The target is PqqD, the pyrroloquinoline quinone biosynthesis peptide chaperone from Deinococcus.

Target sequence: MSLHLYRGARLRYDRTREQHVLLRAEEVTELNATAFEILSLCDGRSDAAVVAELLTRYPQADPAELAADVAEFLAEAQASQWIQRTEGTP

Starting nanobody, numbered sequentially along its chain: QVQLVESGGGSAQPGGSLRLSCAVSGSIENAYGYGWFRQAPGKQRELVARIYKKFEVINYADSVKGRFTISRDNGWNTVYLQSNSLKPEDSAVYYCNVNLLISSDGDSENYWGQGTQVTVSS

All structures and binding effects described here are computed predictions, and none has been measured.

Q: In trial 1, what happens when the binder takes Phe55 to Gly in CDR2 and Asp105 to Gly in CDR3?

A: The modelled interaction gets weaker, so the starting design remains the incumbent, the best so far. Phe55 rests against target Thr34, Ile38 and Phe73, and the backbones of binder residues 55 and 105 hydrogen-bond to target Asn32 and Gln78, respectively. The variant has no reliable placement on the target, and neither replacement can be blamed alone.

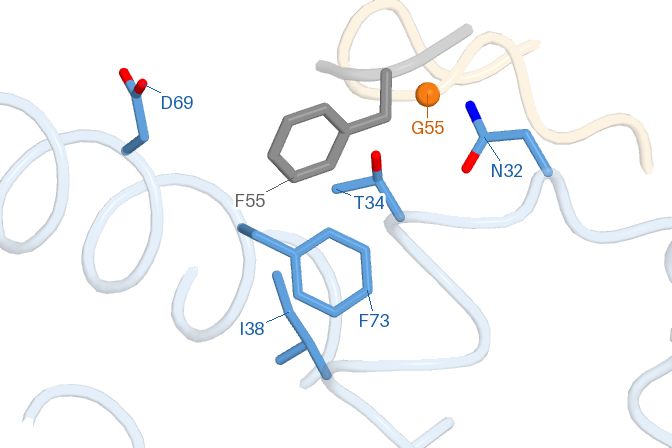
Phe55 to Gly near target Asn32, Thr34, Ile38 and Phe73, with the old side chain gray, the new one orange and target residues blue. The close-ups each come from a single predicted structure, whose polar contacts are dashed; the text follows the consensus of the predictions, so the two can differ.

Q: Trial 2 changes binder Leu101 to His in CDR3. How does it fare?

A: The calculation disfavors it. Leucine touches Ala75 on a target helix, while the histidine variant cannot be placed with confidence. A polar ring may be a poor partner for alanine's methyl group.

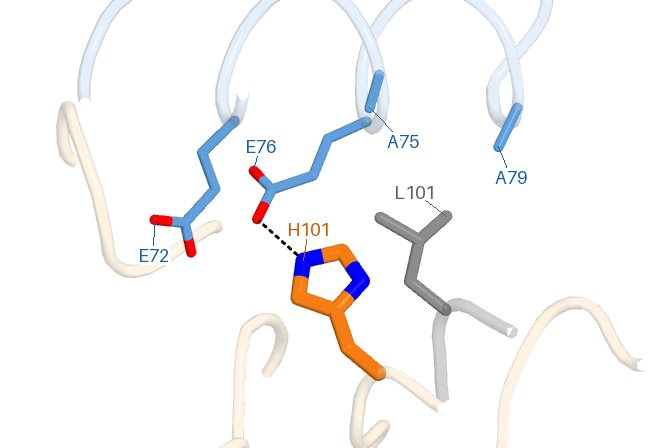
Leu101 to His beside target Glu72, Ala75, Glu76 and Ala79.

Q: What does binder Tyr52 to Asp, in CDR2, do in trial 3?

A: It is computed to be unfavorable. Tyrosine hydrogen-bonds to target Ser80 and lies against both Ser80 and Trp82. The new contacts are uncertain, but a short, charged aspartate probably cannot supply the ring's reach or packing surface.

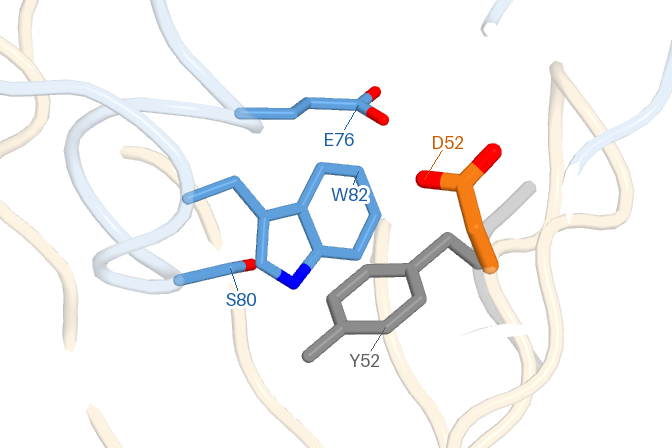
Tyr52 to Asp with target Glu76, Ser80 and Trp82.

Q: Trial 4 pairs binder Asn59 to Asp, in CDR2, with Asp105 to Gly. What follows?

A: The modelled interaction weakens. Asn59 hydrogen-bonds to Glu27 and Thr29 on a target strand, and the Asp105 backbone bonds to target Gln78. No dependable complex emerges for the variant. Aspartate might be repelled by Glu27, though this pairing cannot separate the two replacements.

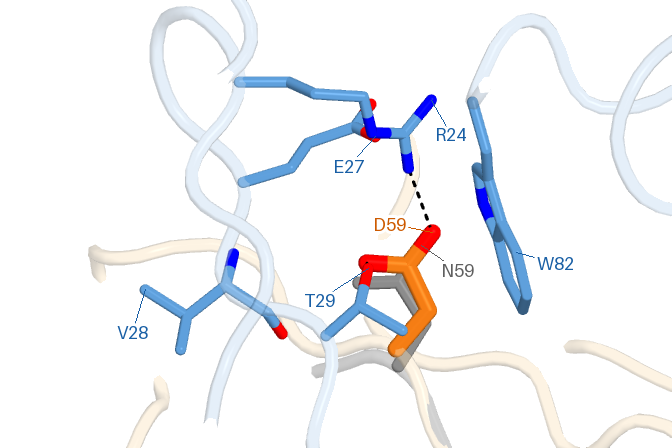
Asn59 to Asp near target Arg24, Glu27 and Thr29.

Q: How does the binder respond to Tyr52 to Asn plus Asn59 to Asp in trial 5?

A: The pair is disfavored by the calculation. It removes the ring that meets target Ser80 and Trp82, and puts an acid where an amide bonds to target Glu27. Either could hurt, and the variant's geometry is too uncertain to say which.

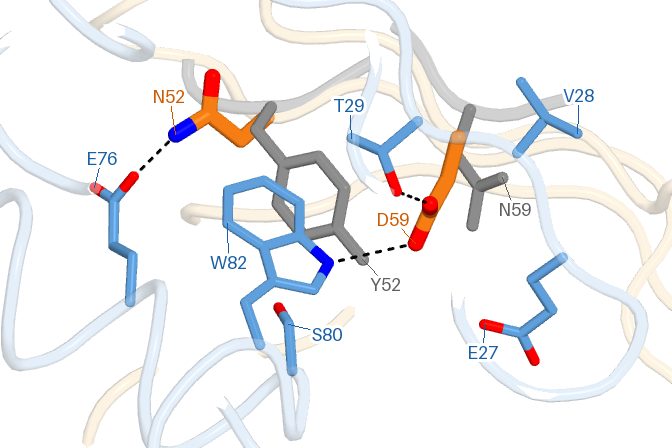
Tyr52 to Asn and Asn59 to Asp with target Glu27, Thr29, Ser80 and Trp82.

Q: What about binder Asn59 to Leu alone, in trial 6?

A: This is computed to be unfavorable. Leucine is close to asparagine in size, but its side chain cannot hydrogen-bond to target Glu27 or Thr29. Although no clear binding mode emerges, the result suggests that polar bonding matters here.

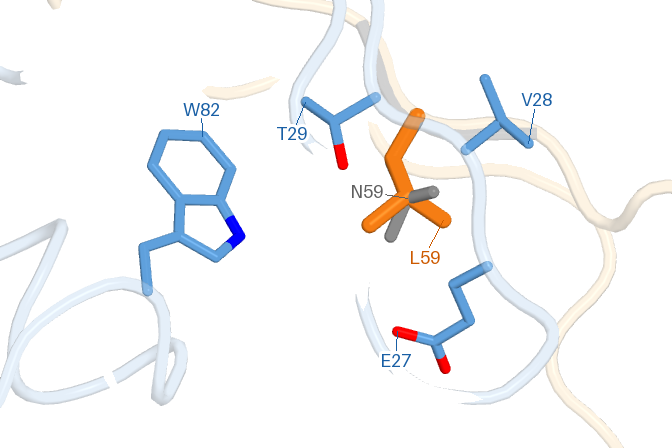
Asn59 to Leu facing target Glu27, Val28 and Thr29.

Q: Trial 7 takes binder Lys54 to Ile in CDR2. What is the effect?

A: The modelled interaction gets weaker, leaving the starting design as the incumbent. Lysine forms salt bridges with target Asp69 and Glu72 and leans on Phe73. The isoleucine variant's contacts are unresolved, but losing a positive charge beside this acidic patch is a likely cost.

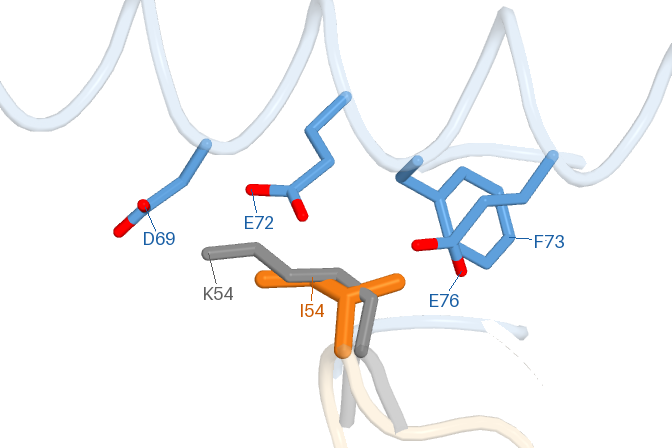
Lys54 to Ile among target Asp69, Glu72, Phe73 and Glu76.

Q: In trial 8, what comes of Ile58 to Val with Asn59 to Gln, both in the binder's CDR2?

A: The calculation favors the pair, and this design becomes the incumbent. Val58 keeps the backbone hydrogen bond with target Glu30, and Gln59 keeps the bonds to target Glu27 and Thr29. These unchanged contacts do not explain the gain.

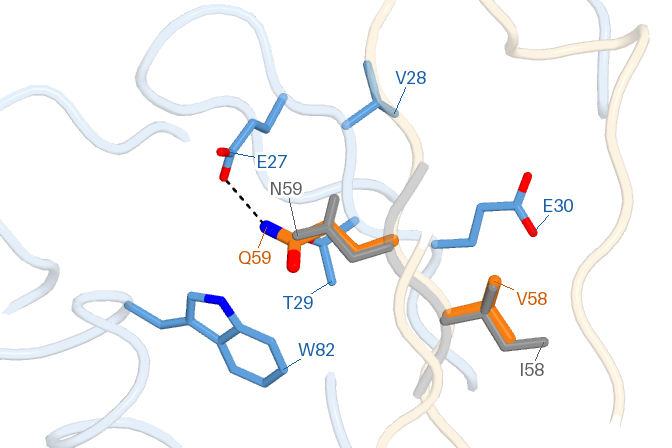
Ile58 to Val and Asn59 to Gln along target Glu27, Val28, Thr29 and Glu30.

Q: Trial 9 changes the incumbent's Val57 to Ile in CDR2. What does one extra carbon do?

A: The modelled interaction gets stronger, and Ile57 is carried forward. Valine contacts target Trp82, whereas isoleucine also reaches Ala35 and Phe73. The longer branch appears to fill this hydrophobic space more completely.

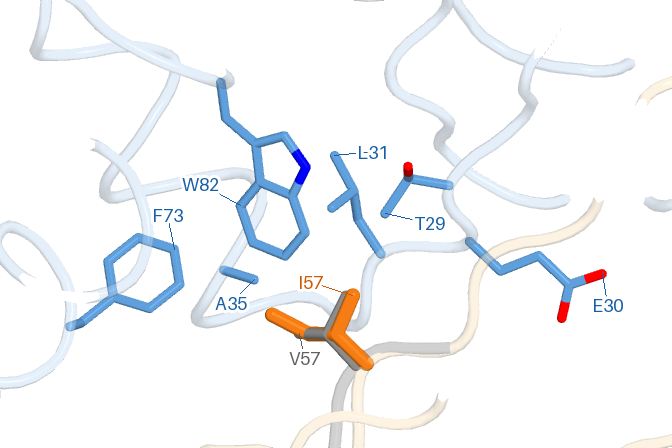
Val57 to Ile among target Ala35, Phe73 and Trp82.

Q: What if trial 10 returns binder Val58 to Ile?

A: The reversal is computed to be unfavorable, so Val58 stays. Both residues make the same backbone bond with target Glu30, leaving the difference unexplained. The trial does isolate a predicted preference for valine over isoleucine in this background.

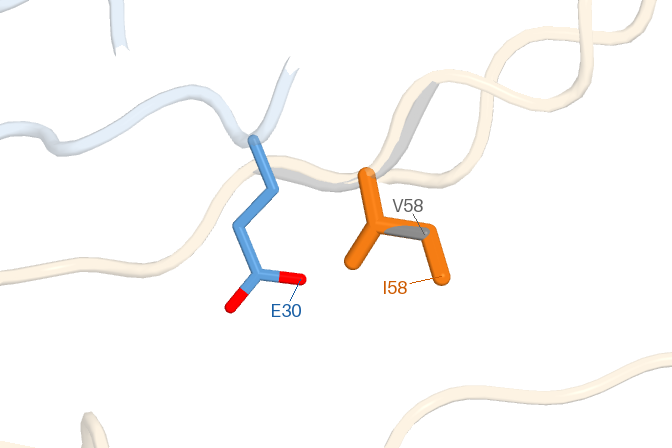
Val58 to Ile next to target Glu30.

Q: Trial 11 combines binder Phe55 to Ile with Ser104 to Ile in CDR3. How does it compare?

A: The modelled interaction gets much weaker. In the incumbent, Phe55 nestles against target Thr34, Ala35, Ile38 and Phe73, while Ser104 only grazes target Ala75. The variant has no trustworthy placement. A beta-branched side chain might suit either loop poorly, but the two effects cannot be separated.

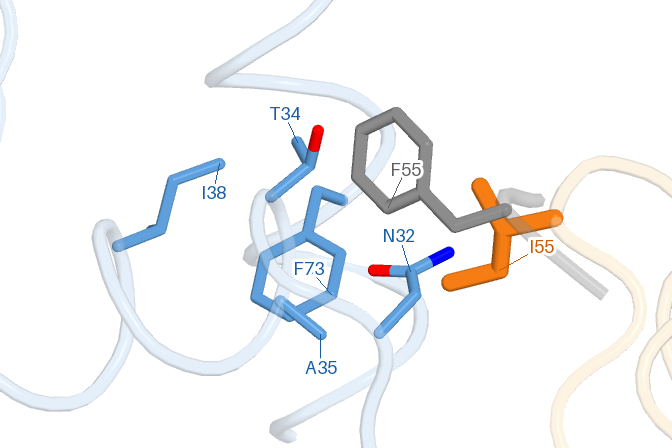
Phe55 to Ile near target Asn32, Thr34, Ala35, Ile38 and Phe73.

Q: What does binder Val58 to Tyr bring in trial 12?

A: It is favored by the calculation and joins the incumbent. The backbone bond with target Glu30 persists, and the tyrosine now also lies against that residue. Its broad ring plausibly adds a packing surface that neither valine nor isoleucine provides.

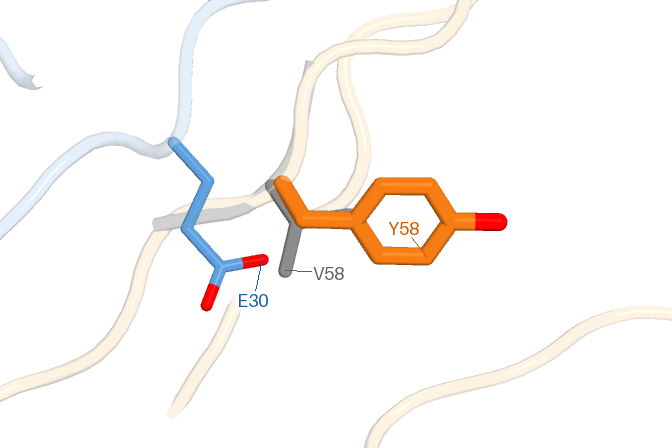
Val58 to Tyr next to target Glu30.

Q: Trial 13 changes binder Asp105 to Tyr. What is the result?

A: The modelled interaction is essentially unchanged, and the incumbent keeps Asp105. Either residue bonds to target Gln78 through its backbone, which may be why such different side chains fare alike.

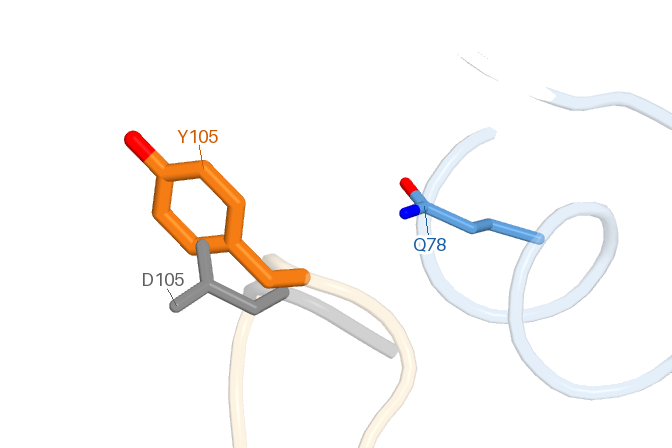
Asp105 to Tyr beside target Gln78.

Q: How do binder Lys54 to Arg and Leu101 to Pro fare together in trial 14?

A: The calculation strongly disfavors them. Arg54 retains the salt bridge to target Glu72, but loses the one to Asp69 along with lysine's packing. Pro101 makes no lasting contact where leucine meets target Ala75 and Glu76.

Elsewhere, binder Phe55 trades target Thr34 and Ile38 for Glu72, Gln59 gains packing against target Glu27, and Asp105 loses its bond to target Gln78. This suggests a shifted interface, which either replacement could cause.

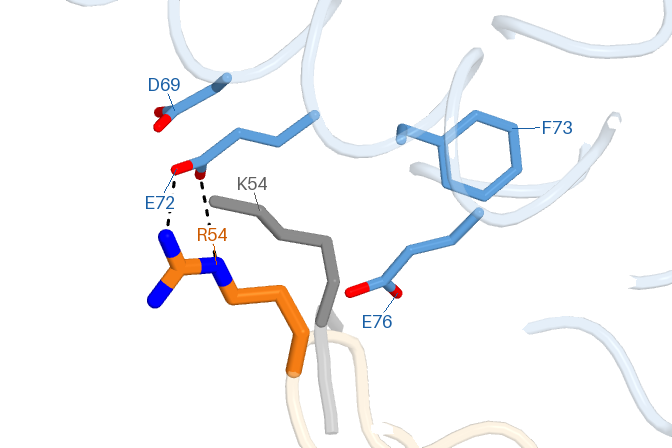
Lys54 to Arg among target Asp69, Glu72, Phe73 and Glu76.

Q: Trial 15 makes binder Ile57 to Tyr and, in CDR3, Gly106 to Ser. What happens?

A: The pair is computed to be highly unfavorable. Ile57 fits against target Ala35, Phe73 and Trp82, while Gly106 just brushes target Ala75 and Ala79. Tyrosine may be too bulky, or serine may restrict the loop, but without a reliable complex both ideas remain guesses.

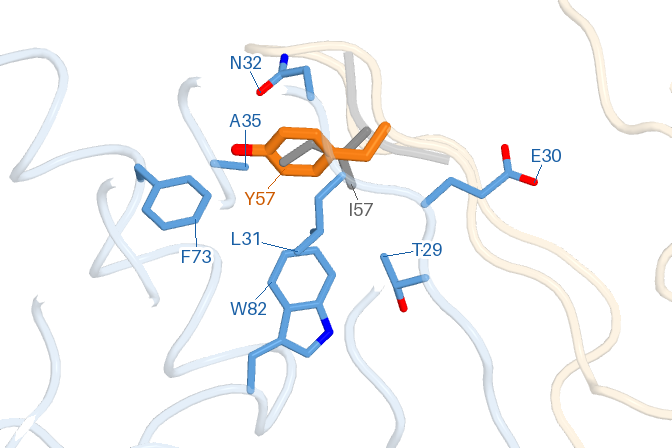
Ile57 to Tyr among target Leu31, Ala35, Phe73 and Trp82.

Q: In trial 16, what follows from Phe55 to Gly with Glu56 to Gly in the binder's CDR2?

A: The modelled interaction gets much stronger, making this design the incumbent. Gly55 gives up the ring's contacts with target Thr34, Ile38 and Phe73 but keeps the backbone bond to Asn32. Glu56 has no stable contact, whereas Gly56 bonds backbone to backbone with that same Asn32. Binder Lys54 exchanges its salt bridge with target Asp69 for one with Glu76, and Ile57 exchanges target Ala35 for Asn32.

Adjacent glycines may let the loop turn more closely against the target, and removing an acid may help near an acidic surface. Phe55 to Gly also appears in the disfavored trial 1, so context seems to matter, and neither replacement earns the credit alone.

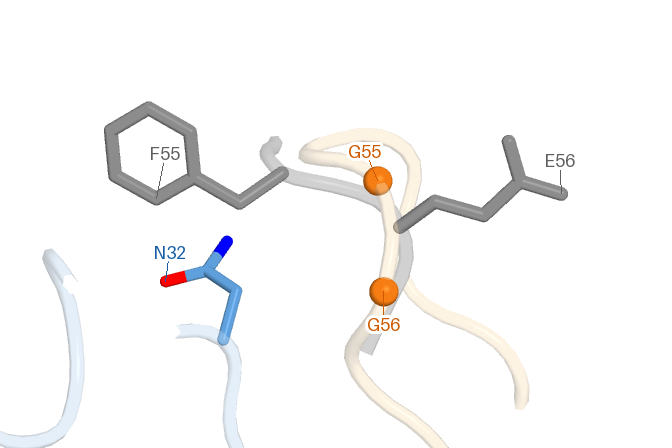
Phe55 to Gly and Glu56 to Gly beside target Asn32, with the old binder laid onto the new pose.

The best design overall comes from trial 16, and its modelled interaction is far stronger than the starting design's. It carries Phe55 to Gly, Glu56 to Gly, Val57 to Ile, Ile58 to Tyr and Asn59 to Gln.

Final sequence: QVQLVESGGGSAQPGGSLRLSCAVSGSIENAYGYGWFRQAPGKQRELVARIYKKGGIYQYADSVKGRFTISRDNGWNTVYLQSNSLKPEDSAVYYCNVNLLISSDGDSENYWGQGTQVTVSS

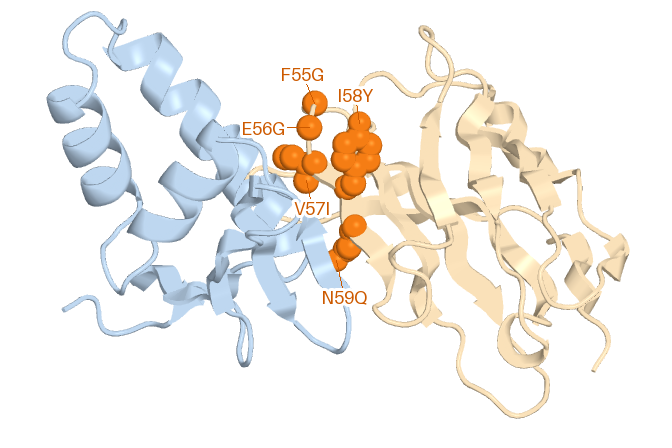
The whole final complex, with the target pale blue, the binder pale orange and side chains that differ from the start as orange spheres.

Against this target, the predictions favor an interface carried mainly by CDR2 and the adjoining framework. Binder Gly56, Tyr58, Tyr60 and Asp62 pair their backbones with target Asn32, Glu30, Val28 and Glu26, respectively. Along this stretch the preferred choices are glycines together at 55 and 56, a medium hydrophobic side chain at 57 against target Trp82, tyrosine at 58, and a neutral amide at 59 for target Glu27 and Thr29. The predictions also favor keeping Tyr52 against target Ser80 and Trp82, Lys54 beside the acidic helix, and Leu101 against target Ala75. Position 105 accepts either aspartate or tyrosine.

The calculations argue against aspartate at 52, nonpolar replacements at 54 or 59, and histidine at 101. Arg54, Ile55, Tyr57, Asp59, Pro101 and Gly105 also warrant caution, though each is disfavored only alongside another replacement.